Engineer: The target is a bacterial thioesterase superfamily protein: MNAKTFKLNITVPPEAIDNLGHVNNVIYLQWVQDVAEAHWQHNSTDEMLQIYAWVALEHTIKYHAPAFEGEQITIETWIEKFEGVRSFRRTKIYRPADQKVLATAITNWCLLNMETRKPLRVPEGFAAYYEEVNQ

The starting antibody Fv, numbered sequentially along each chain (H: heavy, L: light), is: VH: QVQLQQPGTELVKPGASVKLSCKASGYDFTSGKSHWVKQRPGQGLEWIGHIDPKYVLTNYNEKFKRMATLTVDKSSSTAYMQLSSLTSEDSAVYYCARRVHLGGEPKDYWGQGTSVTVSS VL: EIQMTQTTSSLSASLGDRVTISCRASQDIEPFLNWYQQKPDGTVKLLIYYTKRLESGVPSRFSGSGSGTDYSLTISNLEQEDIATYFCQQQFKVPLTFGGGTKLEIK

The two are predicted to dock like this:
Amino acid sequence: MNAKTFKLNITVPPEAIDNLGHVNNVIYLQWVQDVAEAHWQHNSTDEMLQIYAWVALEHTIKYHAPAFEGEQITIETWIEKFEGVRSFRRTKIYRPADQKVLATAITNWCLLNMETRKPLRVPEGFAAYYEEVNQ
Amino acid sequence: QVQLQQPGTELVKPGASVKLSCKASGYDFTSGKSHWVKQRPGQGLEWIGHIDPKYVLTNYNEKFKRMATLTVDKSSSTAYMQLSSLTSEDSAVYYCARRVHLGGEPKDYWGQGTSVTVSS
Amino acid sequence: EIQMTQTTSSLSASLGDRVTISCRASQDIEPFLNWYQQKPDGTVKLLIYYTKRLESGVPSRFSGSGSGTDYSLTISNLEQEDIATYFCQQQFKVPLTFGGGTKLEIK
Repeated sequence: MNAKTFKLNITVPPEAIDNLGHVNNVIYLQWVQDVAEAHWQHNSTDEMLQIYAWVALEHTIKYHAPAFEGEQITIETWIEKFEGVRSFRRTKIYRPADQKVLATAITNWCLLNMETRKPLRVPEGFAAYYEEVNQ
Repeated sequence: QVQLQQPGTELVKPGASVKLSCKASGYDFTSGKSHWVKQRPGQGLEWIGHIDPKYVLTNYNEKFKRMATLTVDKSSSTAYMQLSSLTSEDSAVYYCARRVHLGGEPKDYWGQGTSVTVSS
Repeated sequence: EIQMTQTTSSLSASLGDRVTISCRASQDIEPFLNWYQQKPDGTVKLLIYYTKRLESGVPSRFSGSGSGTDYSLTISNLEQEDIATYFCQQQFKVPLTFGGGTKLEIK
């Protein structure tokens, strides 16, 4: 059984559109960042949000198809694994109307302690909790 | 100065709905989640759920999911909780609460609570 | 769902006493344990977060301790204004859950 994914649904706003009449490629990366933040905020308690933060170390994004102003877009994300101080997150951006994949991404995140500003190992119990909430 | 303002009382008939408000002032409303907590007379505190005003995402305690609906109005900096199909067991004080970052240090704020009475 | 247990529902003590209130979680929640005070008028405020950190403005006679599943709130040098009900709450995962409360009275 696949783990439950997290989703944001948006309508493509006019400010996302470039001179070529479709969504600017930088905006897809903004959406990758937005859905990751939303997922973390949604699953975390206030006290976890205070002490822990995730910093993106690397994004790999592939652009598959254009999107246009006014279209309904789904941004779907999940954590593939936790490893040491890192999480490896996948994101899929698609148009539900025709099930067209618009962009896909892999992001490597590093867990920081907000008081020390240093990386810390993803707690074992935290990783299990995160997998439980996703389902 | 941060404040969470709640109306003092609500009288409701069995089977009806009520919409409770929690107006925030003194900070950026999109900073932090609004929480709702129930307390029946002489009893402890129960967490109902929370709403993130930035992404408008909710989490509910399963016990309350069928009767509580959390919303926000960003323009008025107000969180709302609608309680539906009320029974006498829903007579309680309902608190809103937020944990807010001001000046770099977090601080916890609670409203004074709304006393909801369900009676015929 | 994580159950939070405060086995002592009420407690009487004298002014100046040292009082300890216990809380147990049904699983390891370390260090995500908060303590709240509810005054008789219904006013709720946070005293302790992260097991032992004092919320701003809370008197230093309040302290927290514990690890794993077992936690305590200690009030040294009990004062009249400490008449209240004290609740623990886990901040480890949703749904957030409170202990049943310990009502403190002065004899």

Analyst: All structures and binding effects discussed here are predicted by computation rather than measured in a laboratory.

Engineer: What does L:L96→F do in CDR-L3?

Analyst: Computed binding goes down sharply. The leucine rests against T45 in a target loop, whereas the phenylalanine design has no reliable pose. The ring may be too bulky for that space.

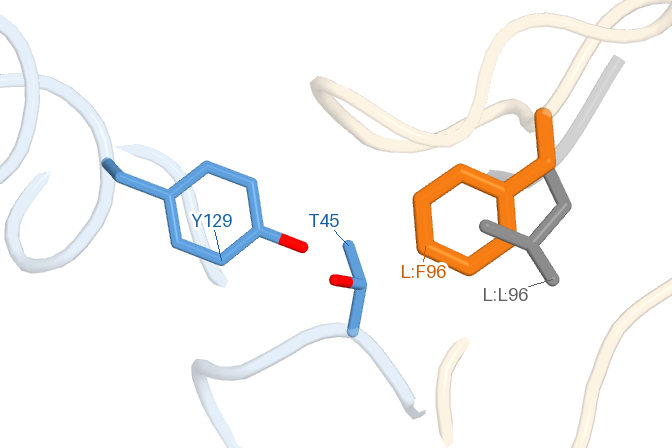
L:L96→F near target T45 and Y129, with the old side chain gray, the new one orange and target residues blue. Here and below, any dashes link polar atoms that lie close in one sampled model; some don't hold up in repeat predictions, and the text doesn't count them.

Engineer: And H:Y55→F, in CDR-H2?

Analyst: Predicted binding is about the same. Both rings pack against E37 and A38 on a target helix, but phenylalanine loses the hydrogen bond to E37. That bond apparently adds little. Tyrosine stays.

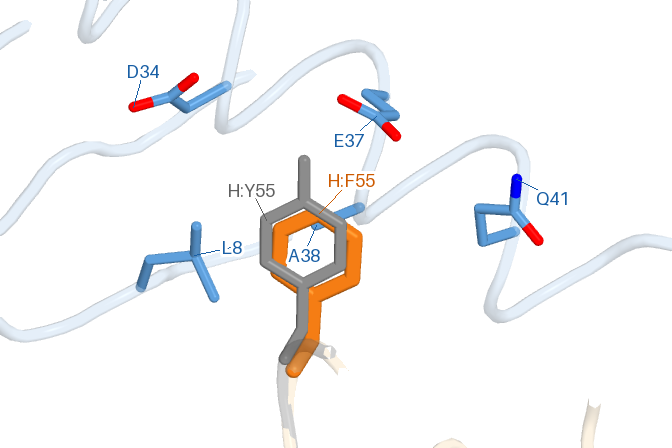
H:Y55→F with target L8, D34, E37, A38 and Q41.

Engineer: What about H:R99→I in CDR-H3?

Analyst: It is expected to hurt. Arginine lies against target D46 and E47 and forms a salt bridge with E47, while isoleucine reaches only D46. Elsewhere, L:Y49 loses its packing with target E47, and L:K93 its salt bridge to target E132. This acidic patch probably favors a positive partner.

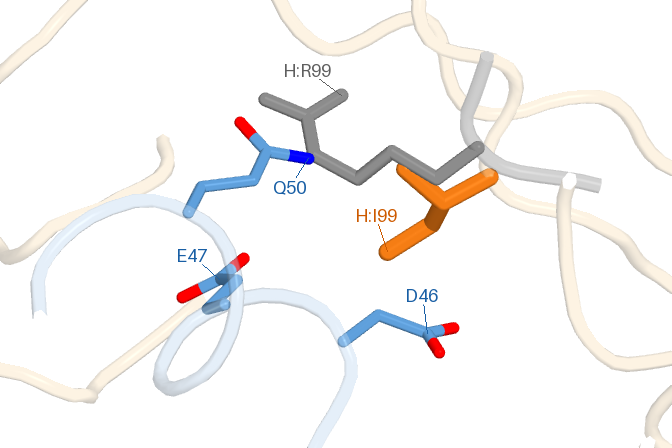
H:R99→I beside target D46, E47 and Q50.

Engineer: How does L:R53→Y fare in CDR-L2?

Analyst: That design is predicted to bind much more weakly. Arginine pairs with E115 in a target loop, but tyrosine finds no lasting contact. Packing also disappears between H:Y55 and target E37, and between H:R99 and target E47, so the cost may extend beyond the lost salt bridge.

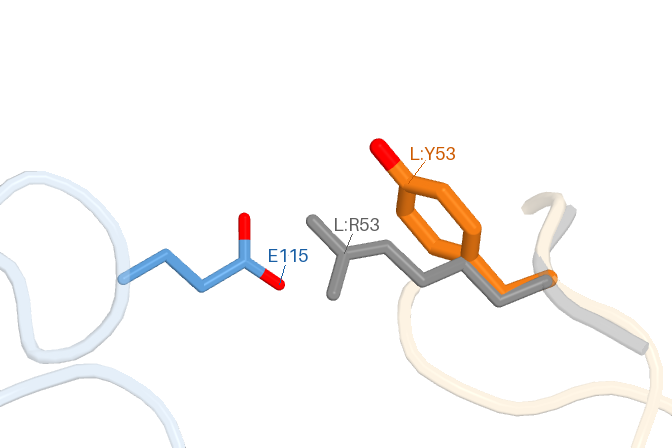
L:R53→Y and target E115.

Engineer: What happens with L:F92→Y in CDR-L3?

Analyst: Computed binding hardly moves, so phenylalanine stays. It only grazes target T45, M48, G125 and Y129, and tyrosine grazes the same residues except G125. The added hydroxyl finds no evident partner.

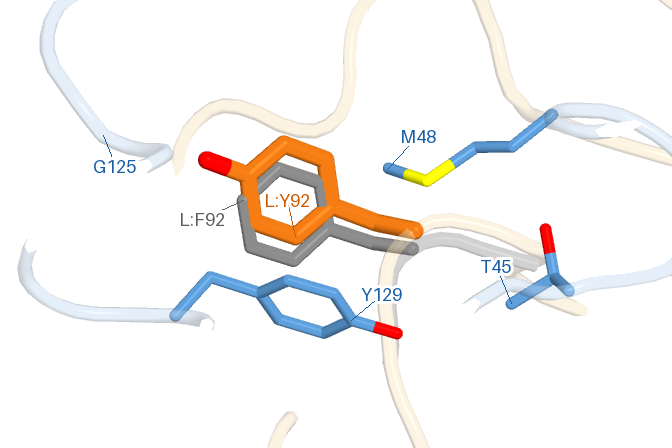
L:F92→Y among target T45, M48, G125 and Y129.

Engineer: And H:H101→Y in CDR-H3?

Analyst: Predicted binding is essentially unchanged. Histidine just brushes target Q50, while tyrosine packs against it and hydrogen-bonds to the backbone of target D46. The contacts don't explain why this brings no gain, and the mutation is dropped.

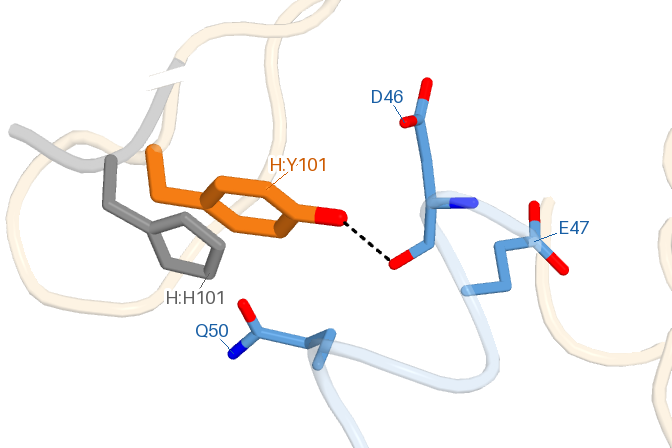
H:H101→Y near target D46, E47 and Q50.

Engineer: What does L:F92→M give?

Analyst: About the same computed binding, so it isn't kept. Like phenylalanine, methionine only skims target T45, M48 and Y129, although H:Y55 gains contact with target L8. This lightly engaged position seems to tolerate either a ring or a flexible hydrophobic chain.

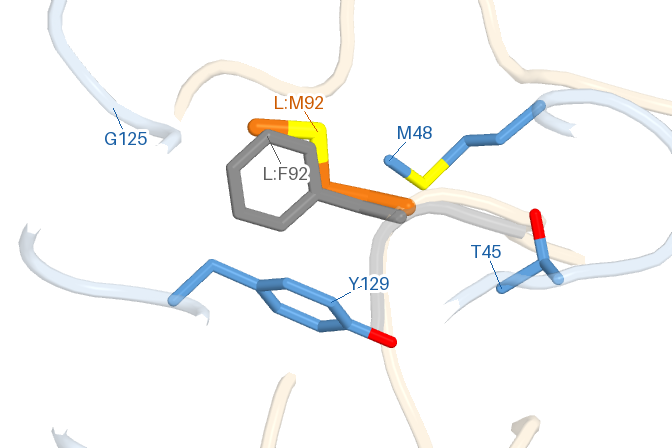
L:F92→M with target T45, M48, G125 and Y129.

Engineer: How about H:K107→R in CDR-H3?

Analyst: It is expected to make little difference. The charge is conserved and neither residue holds a contact with the target, though H:Y55 again picks up target L8. The starting Fv remains the best design so far.

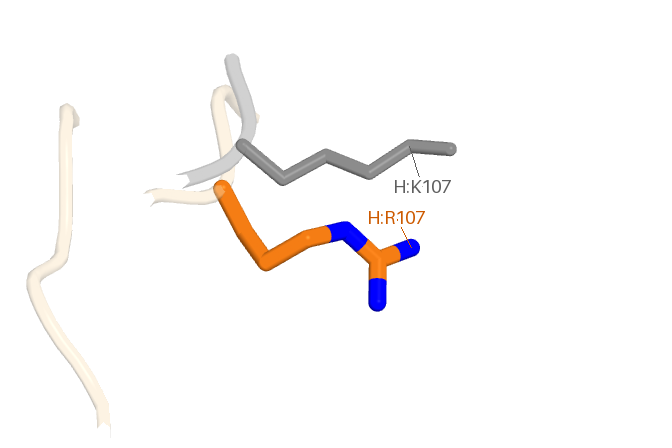
H:K107→R, with no target residue near enough to draw.

Engineer: What does H:K33→F do in CDR-H1?

Analyst: Computed binding goes up. Lysine hydrogen-bonds to the backbone of target Q41 and S44, whereas phenylalanine packs against target Q41 and L49. The ring probably covers nonpolar surface without the cost of burying a charge. H:Y55 also reaches target L8, but that has appeared without benefit before. This becomes the best design so far.

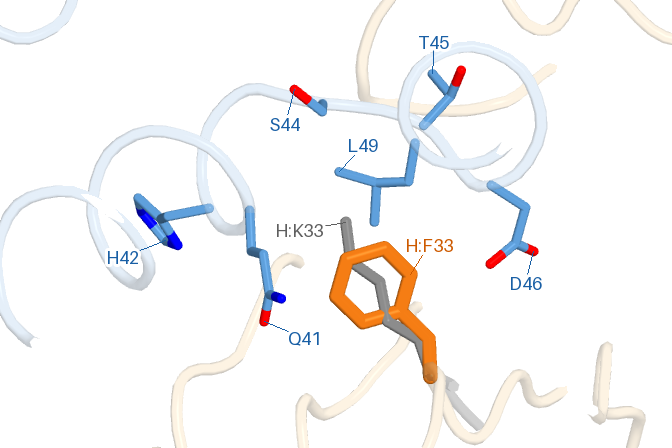
H:K33→F among target Q41, H42, S44, T45, D46 and L49.

Engineer: With that carried forward, what about L:N34→W in CDR-L1?

Analyst: Predicted binding is far weaker. Asparagine sits against target E47 and hydrogen-bonds to it. With tryptophan, the antibody cannot be placed with confidence, plausibly because the large ring crowds a snug polar site.

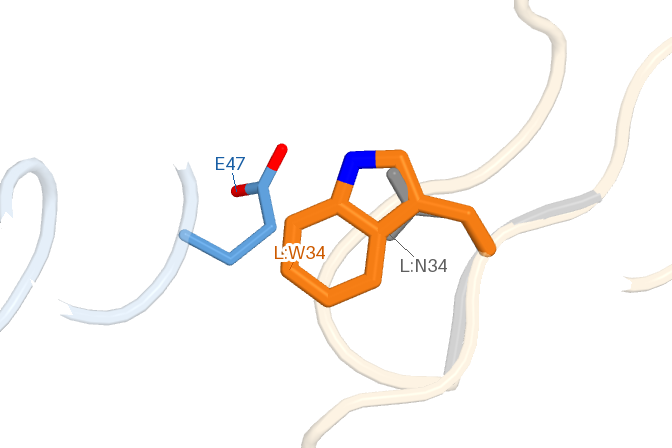
L:N34→W overlaid on the earlier design's pose, beside target E47.

Engineer: And L:V94→I in CDR-L3?

Analyst: Computed binding stays roughly level. Valine brushes target T45, and isoleucine also comes near target H42, N43, S44 and Y129. These contacts are all glancing, presumably too light to matter, and valine remains.

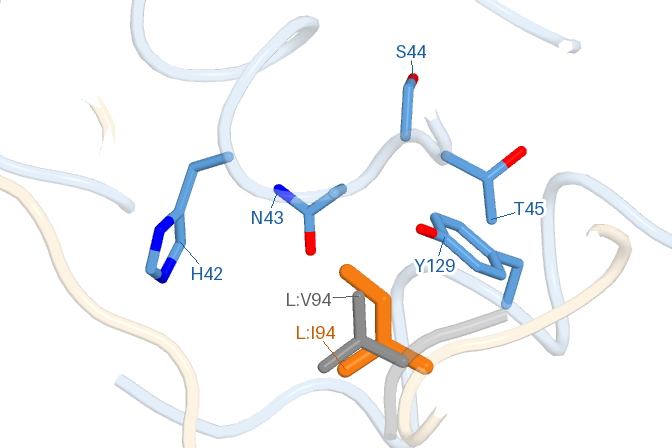
L:V94→I near target H42, N43, S44, T45 and Y129.

Engineer: What comes of L:F32→D in CDR-L1?

Analyst: It is expected to hurt badly. Phenylalanine packs against target E47, M48 and Y52, and the aspartate design yields no dependable pose. Removing the ring and putting a negative charge near target E47 could both contribute.

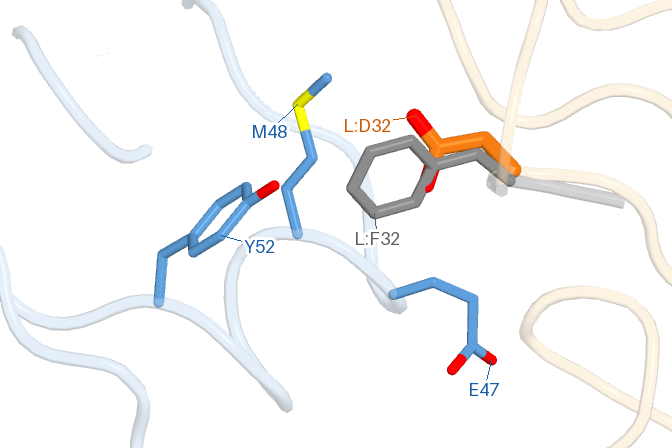
L:F32→D laid onto the earlier pose, with target E47, M48 and Y52.

Engineer: How does H:F33→D fare?

Analyst: Computed binding drops steeply. Phenylalanine lies against target Q41 and L49, while aspartate leaves the complex uncertain. A short acid probably cannot cover that surface, and nearby target D46 may repel it.

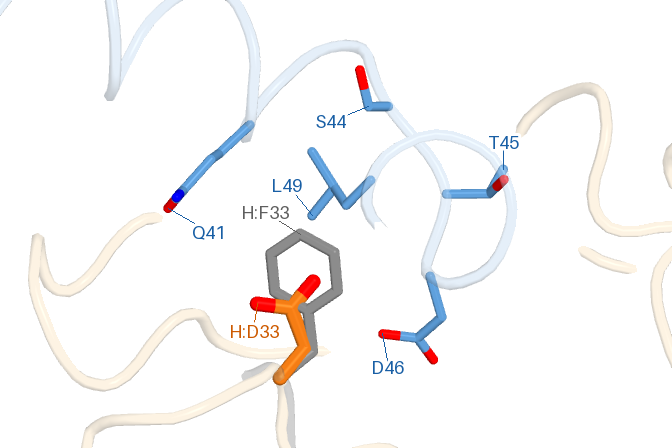
H:F33→D on the earlier pose, near target Q41, S44, T45, D46 and L49.

Engineer: What about L:F32→Y?

Analyst: The design is predicted to bind far more weakly. Only a hydroxyl is added to the ring that meets target E47, M48 and Y52, yet no trustworthy pose emerges. Together with the aspartate result, this suggests a close-fitting site that accepts polar groups poorly.

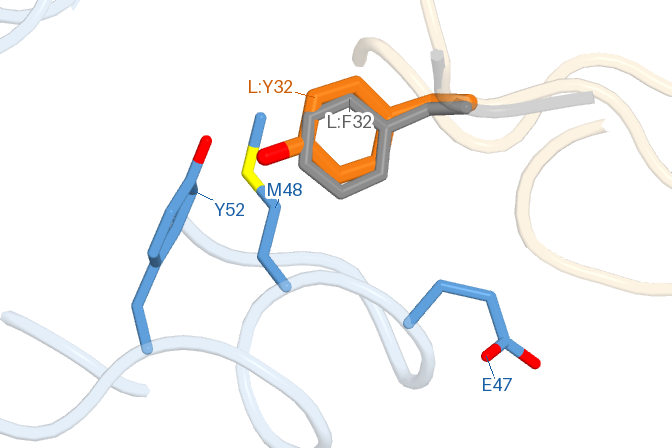
L:F32→Y superimposed on the earlier pose, with target E47, M48 and Y52.

Engineer: And L:Q91→E in CDR-L3?

Analyst: Predicted binding is weaker. Both residues pack against target T45 and E47, bond to T45 through their own backbone, and hydrogen-bond to the backbone of target D46 and E47. Glutamate, however, brings a negative charge close to those acids, so repulsion is the likely cause.

Other contacts shift too. H:F33 gains target T45 and D46, and H:H101 gains target Q50, while L:Y49, L:Y50 and L:L96 lose target E47, I51 and T45, respectively.

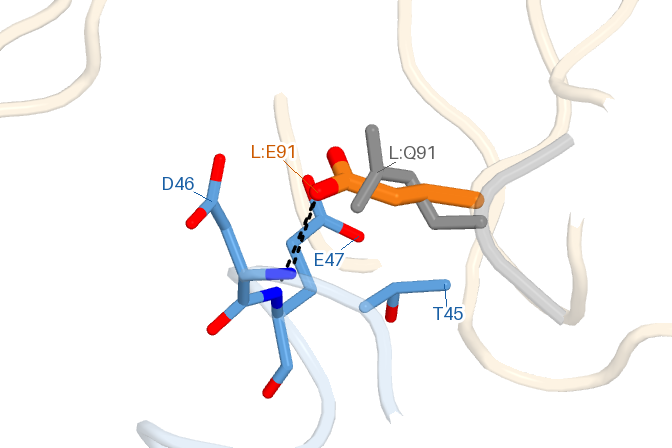
L:Q91→E beside target T45, D46 and E47.

Engineer: What happens with H:D52→N in CDR-H2?

Analyst: This design is predicted to bind more tightly. Aspartate scarcely meets target Q41, whereas asparagine hydrogen-bonds to it. The amide keeps the size, adds a donor and removes a negative charge facing a generally acidic surface, so either bonding or charge may explain the gain. It joins H:K33→F in the best design so far.

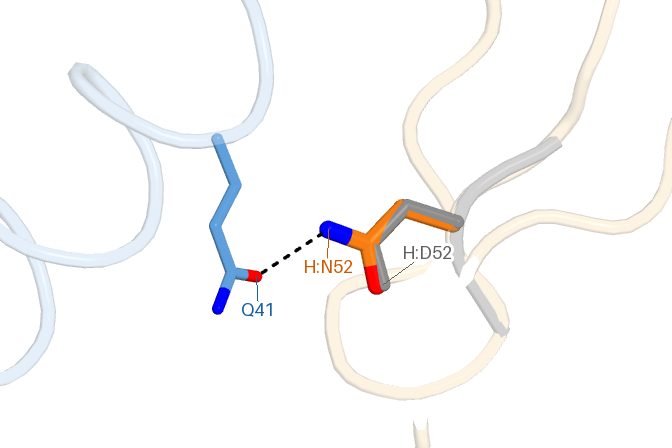
H:D52→N and target Q41.

Engineer: How about H:L57→R in CDR-H2?

Analyst: Computed binding goes down a long way. Leucine rests on F6 in a target strand, and the arginine design has no convincing pose. A long, charged side chain probably suits that hydrophobic contact poorly.

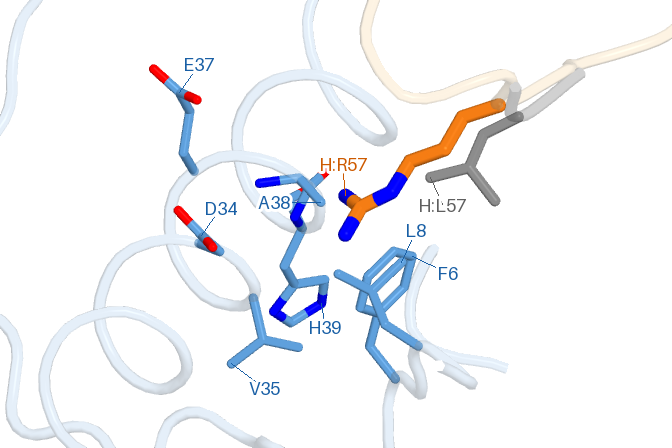
H:L57→R placed on the earlier pose, with target residues including F6, L8, E37 and A38.

Engineer: Which design is best overall?

Analyst: H:K33→F/H:D52→N, which has a confidently modelled interface and much stronger predicted binding than the start. Its sequence is: VH: QVQLQQPGTELVKPGASVKLSCKASGYDFTSGFSHWVKQRPGQGLEWIGHINPKYVLTNYNEKFKRMATLTVDKSSSTAYMQLSSLTSEDSAVYYCARRVHLGGEPKDYWGQGTSVTVSS VL: EIQMTQTTSSLSASLGDRVTISCRASQDIEPFLNWYQQKPDGTVKLLIYYTKRLESGVPSRFSGSGSGTDYSLTISNLEQEDIATYFCQQQFKVPLTFGGGTKLEIK

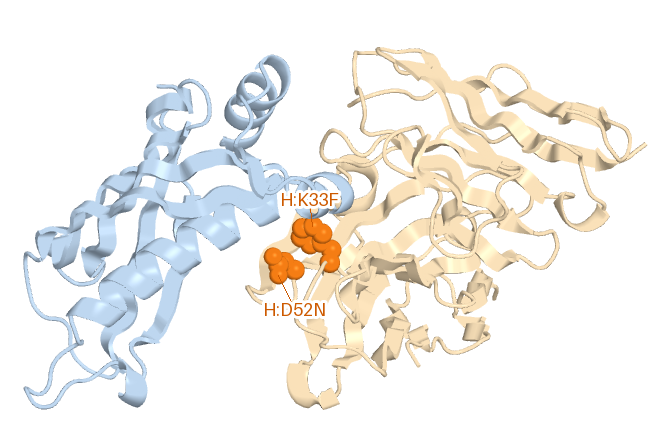
The final complex, with the target pale blue, the binder pale orange and the side chains changed by H:K33→F/H:D52→N as orange spheres.

Engineer: What does this target want from a binder?

Analyst: The predictions favor positive or neutral polar partners for its acids. H:R99 and L:R53 form salt bridges with target E47 and E115, respectively, while the amides of L:N34 and L:Q91 engage the region around E47. Another amide, H:N52, suits target Q41. H:K54 pairs with target E37, L:K93 with E132 and H:H35 with D46, though no mutation tests those binder positions directly.

They also favor closely fitted hydrophobic side chains: H:F33 against target Q41 and L49, L:F32 against target E47, M48, I51 and Y52, H:L57 on target F6, and L:L96 on target T45. Either aromatic ring tried serves at H:55, and the substitutions at L:92, L:94, H:101 and H:107 change computed binding little.

The predictions argue against acids at H:33, L:32 or L:91, large rings at L:34 or L:96, a hydroxyl on L:F32, arginine at H:57, and giving up the arginines at H:99 or L:53.